Q: How does a nanobody grip a mostly helical surface where small alanines and greasy leucines lie among charged side chains? The target is a PAS domain-containing protein from Actinomycetes.

Target sequence: MGVKDSYAVVVADTDGLIRSWDSGAERLLGHQAGAVVGQRLDVIVPDEYKEAHWTAFHALMATPATSTDTALDRGAVRLPVHCQDGSVRPLAVRLILLRDPWGSPAGAVALFSAAEAPAGADALPEL

Starting nanobody: QVQLVESGGGLVQAGGSLRLSCAASGSLSGYRVMGWYRQAPGKERELVAAIVISGDGAYYADSVKGRFTISRDNAKNTVYLQMNSLKPEDTAVYYCAADNRGPYYLYWGQGTQVTVSS

Co-folded model of the target and the binder:
Amino acid sequence: MGVKDSYAVVVADTDGLIRSWDSGAERLLGHQAGAVVGQRLDVIVPDEYKEAHWTAFHALMATPATSTDTALDRGAVRLPVHCQDGSVRPLAVRLILLRDPWGSPAGAVALFSAAEAPAGADALPEL
Amino acid sequence: QVQLVESGGGLVQAGGSLRLSCAASGSLSGYRVMGWYRQAPGKERELVAAIVISGDGAYYADSVKGRFTISRDNAKNTVYLQMNSLKPEDTAVYYCAADNRGPYYLYWGQGTQVTVSS
């Protein structure tokens, strides 16, 4: 049911506004939910990467309801994440496209972890 | 190595049309997202249009919706931007960009100038 303490879960809508920020996200990323819900995802994306982030985000939110494209769910990648204390931490991130009941994009979920890859798993790409 | 080469820019009168091309090294199937940015003098670079390579998703900035169309030709490993009903405000250097690793990593072309005279 709930998210484990070692994971942070962030949900954004199709405009990239934060809709959910769980207790794991508060611990791992530092921001309190009340401070960031309603804000754009920019709060966790380092400035030099914002163009790439928004290019991919907007394109994926334009996925047709009839598409079988699973581009967002291509496994984990290690990304620099801008935390509340001003630090930039490399975290493992898995991105999932959310679809409404009719298949249209409804946002995205990002699952963050600071943990090392499990034994036998491929090394994550890093920036 | 990813290489992106833009072409098709030029001078055109308002109301005219241009088609920009971005030839990519390697197969387009190796890319996740490709798109076009533009930068006018004194302004920040802005996203104009983007396309999901494996699907049909196409994003357009509000300022160009209905006038610009992004498309691709997989056989030629090329992405296009058809620009119709051009306005002087569309004057900018247009850059092709591509992502094959994730949302934080873009490759960029050299840019092609588009100038729209009134």

A: It has to cover the nonpolar surface while leaving polar groups a partner or access to water. Every structure and outcome here is computed, and none is measured. Numbering runs sequentially along each chain, without an antibody scheme. Each mutant is compared with the reference, the best design so far.

Q: What do D56N and A58N in CDR2 do, together with Y104T in CDR3?

A: The mutant ranks far worse and has no reliable pose. Binder Asp56 originally rests on target Pro64, Ala58 grazes target Ala62, and Tyr104 fills a patch including target Tyr49, Leu79 and Leu127. Threonine would cover less of it, but the mutations cannot be judged separately.

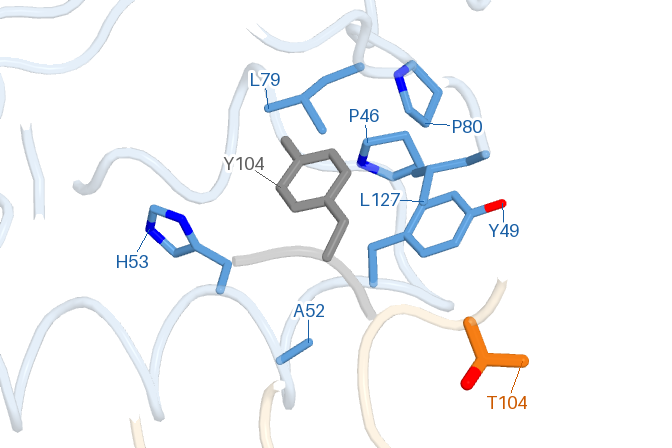
Y104T is overlaid on the earlier pose near target Tyr49, Leu79 and Leu127, with the old side chain gray, the new one orange and target residues blue. Throughout, dashed lines are the polar contacts of just the one model drawn; the text counts only contacts that most of the models share.

Q: And R32F in CDR1 with Y104P?

A: This pair is predicted to bind better and becomes the reference. Binder Arg32 lies against target Arg74, whereas Phe32 packs on target Ala56 and Leu60, plausibly trading charge repulsion for nonpolar contact. Pro104 makes no lasting contact in this model, so the tyrosine's packing is evidently dispensable here.

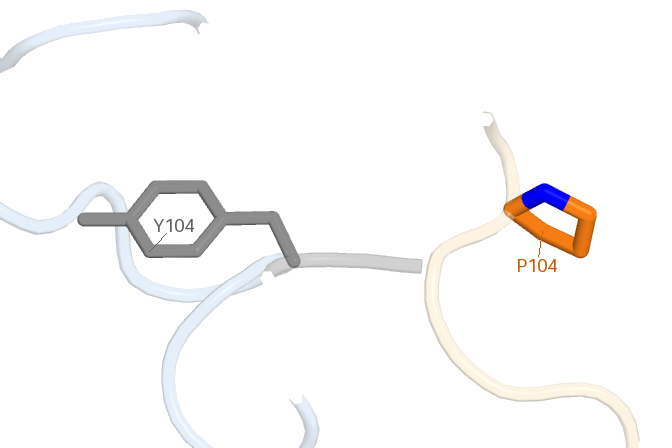
Y104P is shown with the old binder overlaid on the new pose and no target residue near enough to draw.

Q: What about G57L in CDR2 and Y105S in CDR3?

A: Predicted affinity is far lower, with no dependable pose. Binder Gly57 skims target Ala59 and Pro64, where leucine may not fit. Serine also removes the ring that Tyr105 lays on target Tyr49 and Pro80.

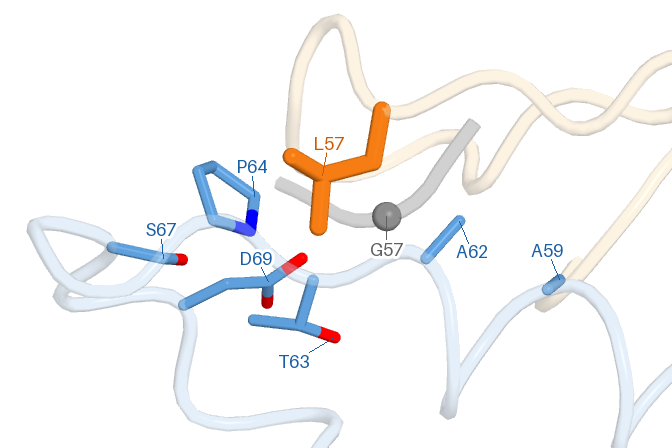
G57L is shown near target Ala59, Ala62, Thr63 and Pro64.

Q: How do V33L in CDR1, D56P and G57S fare?

A: They rank far worse, and the pose is uncertain. In the reference, binder Val33 packs on target Thr55 and Ala56, while Asp56 hydrogen-bonds to target Ser67 and Asp69. Proline and serine may restrict the loop, or leucine may crowd the helix.

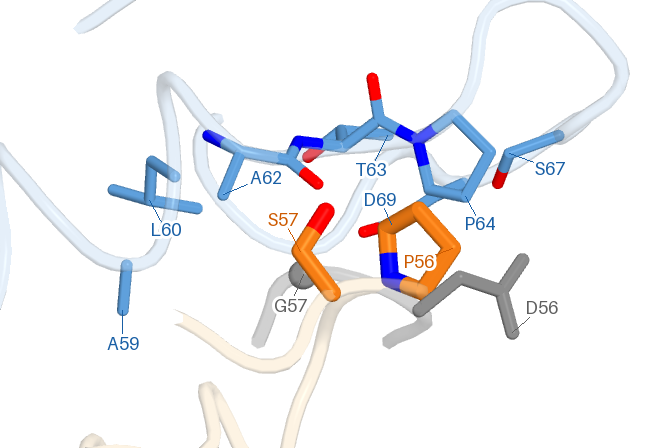
D56P and G57S are overlaid on the earlier pose near target Pro64, Ser67 and Asp69.

Q: What follows from G30K, G55A and D99L, one in each CDR?

A: The combination is predicted to be helpful, and all three carry forward. Binder Asp99 only grazes target Ala52 and Ala56, while Leu99 packs on target Arg74. Removing a charge near alanines may help, though nothing isolates that effect. Lys30, like the glycine, has no stable contact, and the light touch at position 55 moves toward target Thr63, Ser67 and Leu72.

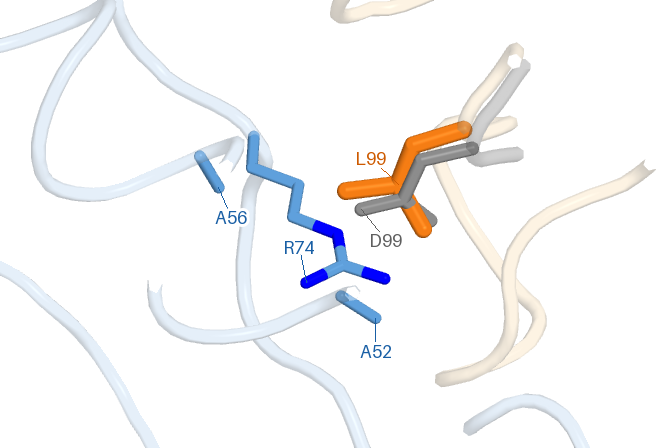
D99L is shown with target Ala52, Ala56 and Arg74.

Q: What happens with S54N, D56K and Y59L in CDR2?

A: The mutant is predicted to bind far worse and finds no convincing pose. At stake are binder Ser54's hydrogen bond to the target Ala71 backbone, Asp56's packing on target Pro64, and Tyr59's on target His58. Any of these losses could matter.

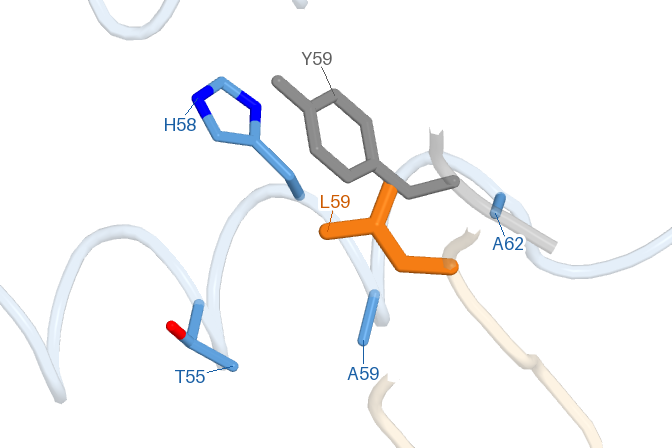
Y59L is shown near target Thr55, His58 and Ala59.

Q: And the larger side chains of V52Y, Y59W and P104R?

A: They rank far worse. Binder Val52 nestles among target Ala59, Leu60, Thr63 and Leu72; tyrosine keeps only Ala59 and reaches Arg74, suggesting it is too big. Trp59 adds a hydrogen bond to target His58. Pro104, which in this reference packs on target Tyr49, Leu79, Pro80 and Leu127, gives way to an arginine that misses Tyr49 and Pro80.

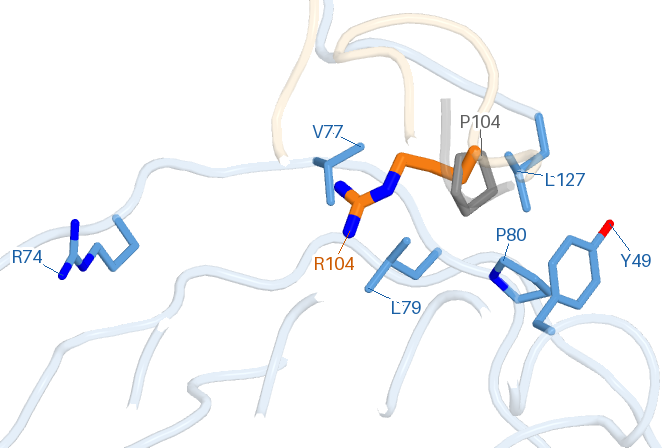
P104R is shown with target Tyr49, Val77, Leu79 and Leu127.

Q: What about A50T and D56G in CDR2, plus Y105R?

A: Predicted affinity is lower. Binder Thr50 touches the target as lightly as alanine does, but Gly56 lets go of target Pro64, and Arg105 gives up target Tyr49 to brush Leu127. Lost packing is a likely cause.

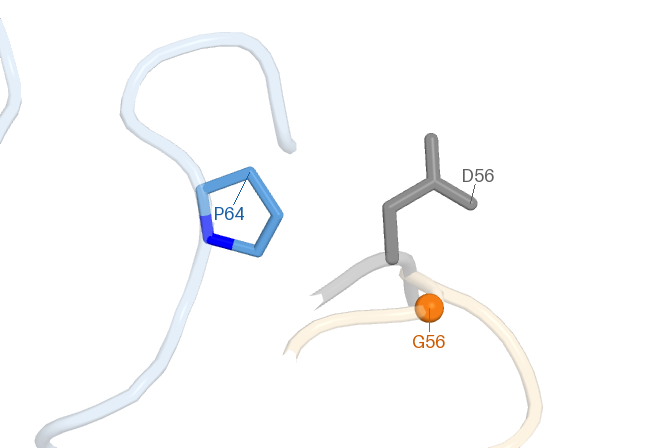
D56G is shown beside target Pro64.

Q: And D56E alone?

A: It is predicted to be harmless, ranking about level, so the reference keeps Asp56. Glutamate retains both the charge and the packing on target Pro64, suggesting that the extra length is tolerated.

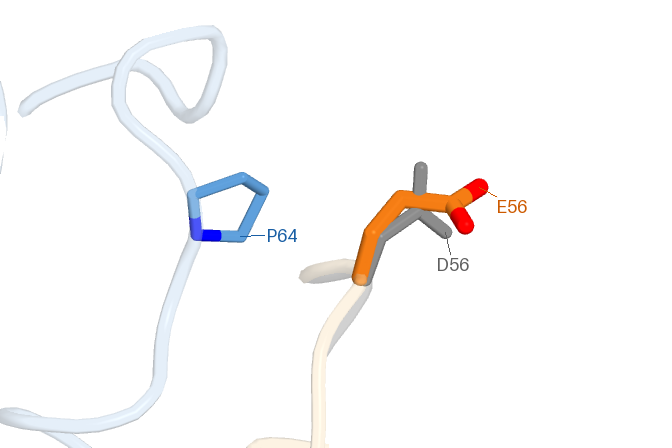
D56E is shown beside target Pro64.

Q: How does V52M with D56G compare?

A: It ranks worse. Binder Met52 holds target Ala59 and Leu60 but loses Thr63 and Leu72, and Gly56 again leaves target Pro64. Compact, branched valine may suit this hollow better, though the glycine clouds the comparison.

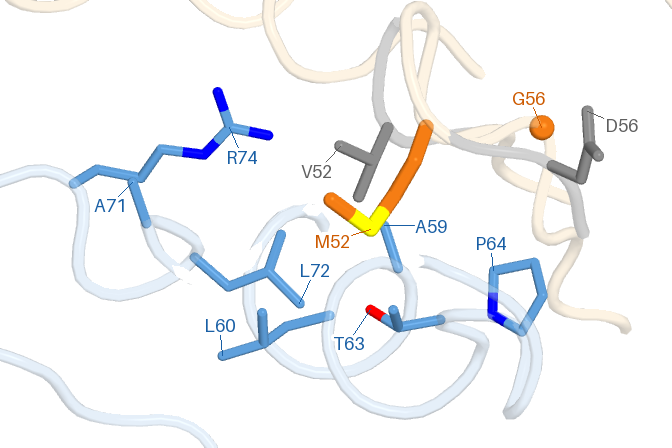
V52M and D56G are shown with target Ala59, Leu60, Thr63, Pro64 and Leu72.

Q: What do I51L and Y59E do in CDR2?

A: They are predicted to be very harmful, leaving no trustworthy pose. Binder Ile51 hardly reaches target Ala59, so its role may be structural. Glutamate removes the aromatic face that Tyr59 offers target His58.

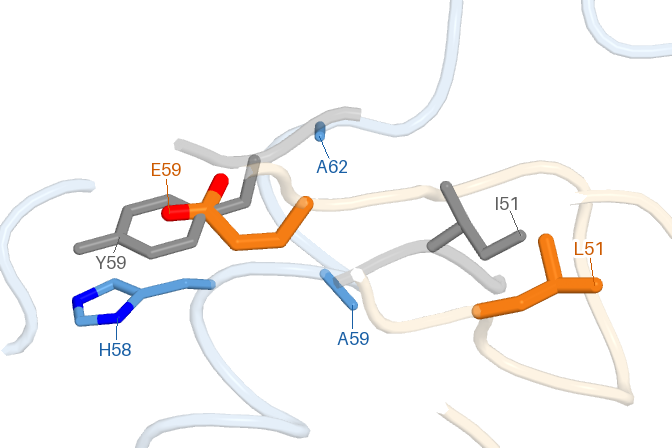
Y59E and I51L are shown near target His58, Ala59 and Ala62.

Q: What about I53V and D56G with R101K in CDR3?

A: This mutant is predicted to bind worse. Binder position 53 stays off the target, and Gly56 loses target Pro64. Arg101 hydrogen-bonds to target Asp73 and Arg74, whereas Lys101 merely brushes target Pro125, so keeping the charge does not preserve the bonds here.

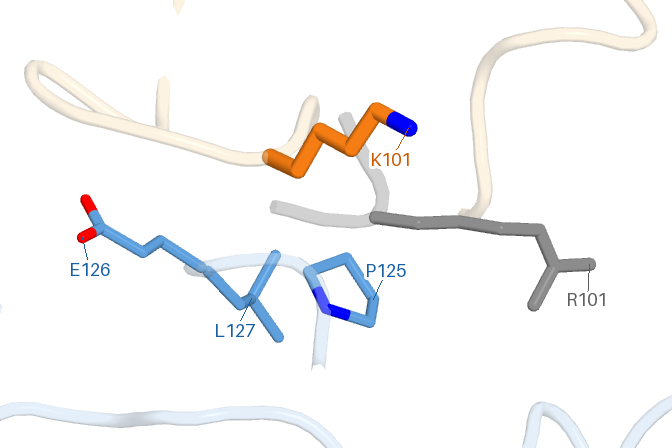
R101K is shown near target Pro125, Glu126 and Leu127, with the old binder overlaid on the new pose.

Q: And F32L with S54A?

A: Predicted affinity is much lower. Binder Phe32 spans target Leu60, Leu72 and Arg74, but leucine reaches only Arg74. Ala54 lacks the hydroxyl that bonds to the target Ala71 backbone. Both losses may contribute.

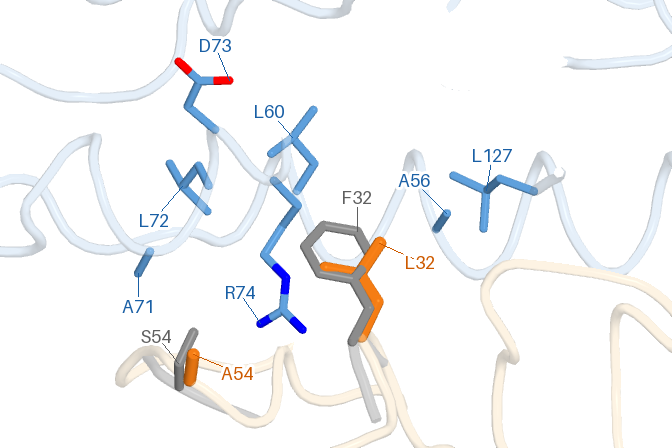
F32L and S54A are shown with target Leu60, Ala71, Leu72 and Arg74.

Q: What does L106P do in CDR3?

A: On its own it ranks far worse. Binder Leu106 covers target Glu51, Ala52 and Thr55, while proline keeps only Ala52. Its shorter reach and constrained backbone probably loosen the fit against this helix.

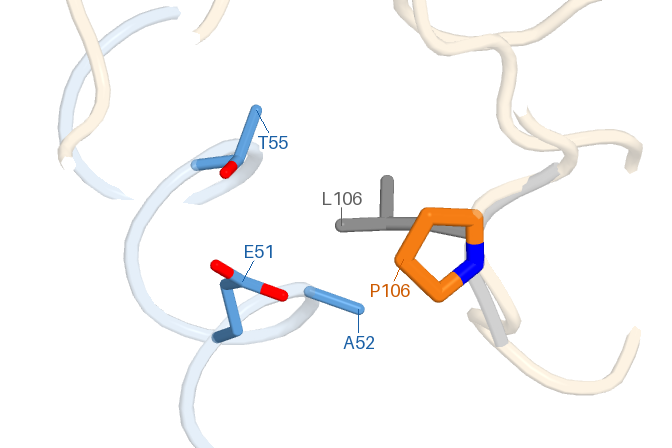
L106P is shown with target Glu51, Ala52 and Thr55.

Q: How about A55R, D56K and G57N?

A: Together they are predicted to be very harmful. Binder Arg55 forms a salt bridge with target Asp69 and Asn57 packs on target Ala62 and Pro64, but Lys56 loses its hold. The pose shifts, and binder Val33, Leu47 and Val52 each shed helix contacts, which may outweigh the gains.

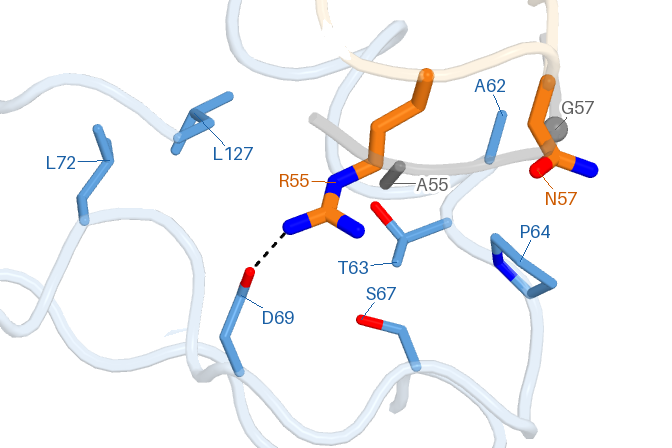
A55R and G57N are shown with target Ala62, Pro64 and Asp69.

Q: And P103E in CDR3?

A: It ranks better and becomes the reference. Binder Glu103 keeps proline's backbone hydrogen bond to target Arg74, so the contacts do not explain the gain. A negative charge near that arginine might help, but no salt bridge is modelled.

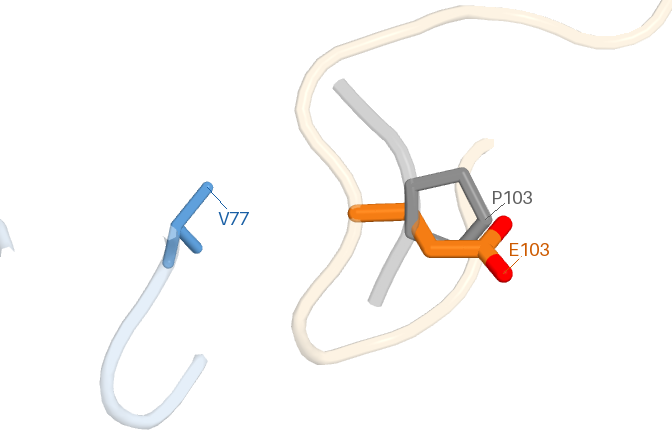
P103E is shown beside target Val77.

Q: Which design is best overall?

A: That one, carrying G30K, R32F, G55A, D99L, P103E and Y104P. It ranks far better than the start, with a confidently predicted interface.

Final nanobody: QVQLVESGGGLVQAGGSLRLSCAASGSLSKYFVMGWYRQAPGKERELVAAIVISADGAYYADSVKGRFTISRDNAKNTVYLQMNSLKPEDTAVYYCAALNRGEPYLYWGQGTQVTVSS

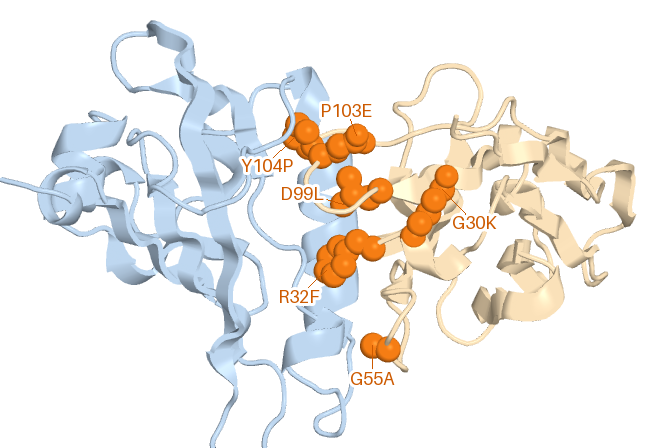
The final complex is shown with the target pale blue, the binder pale orange and the changed side chains as orange spheres.

Q: What does this target want from a binder?

A: The predictions favor close nonpolar packing along the target helix: an aromatic at binder position 32, compact valines at 33 and 52, Tyr59 against target His58, and Leu106 over target Glu51 and Ala52. Binder Leu99 covers target Arg74, while Pro104 and Tyr105 meet target Tyr49. Polar support comes from binder Ser54, Arg101 and Glu103 along target residues 71 to 74, with aspartate or glutamate at 56 beside target Pro64. Framework Tyr37, Arg45 and Trp108 engage target Glu51, though they are never varied.

The clearest thing to avoid is proline at binder position 106. Bulk at 52, glycine or lysine at 56, replacing Gly57, and losing the rings at 32, 59 or 105 also look unfavorable, but that evidence comes only from combined mutations.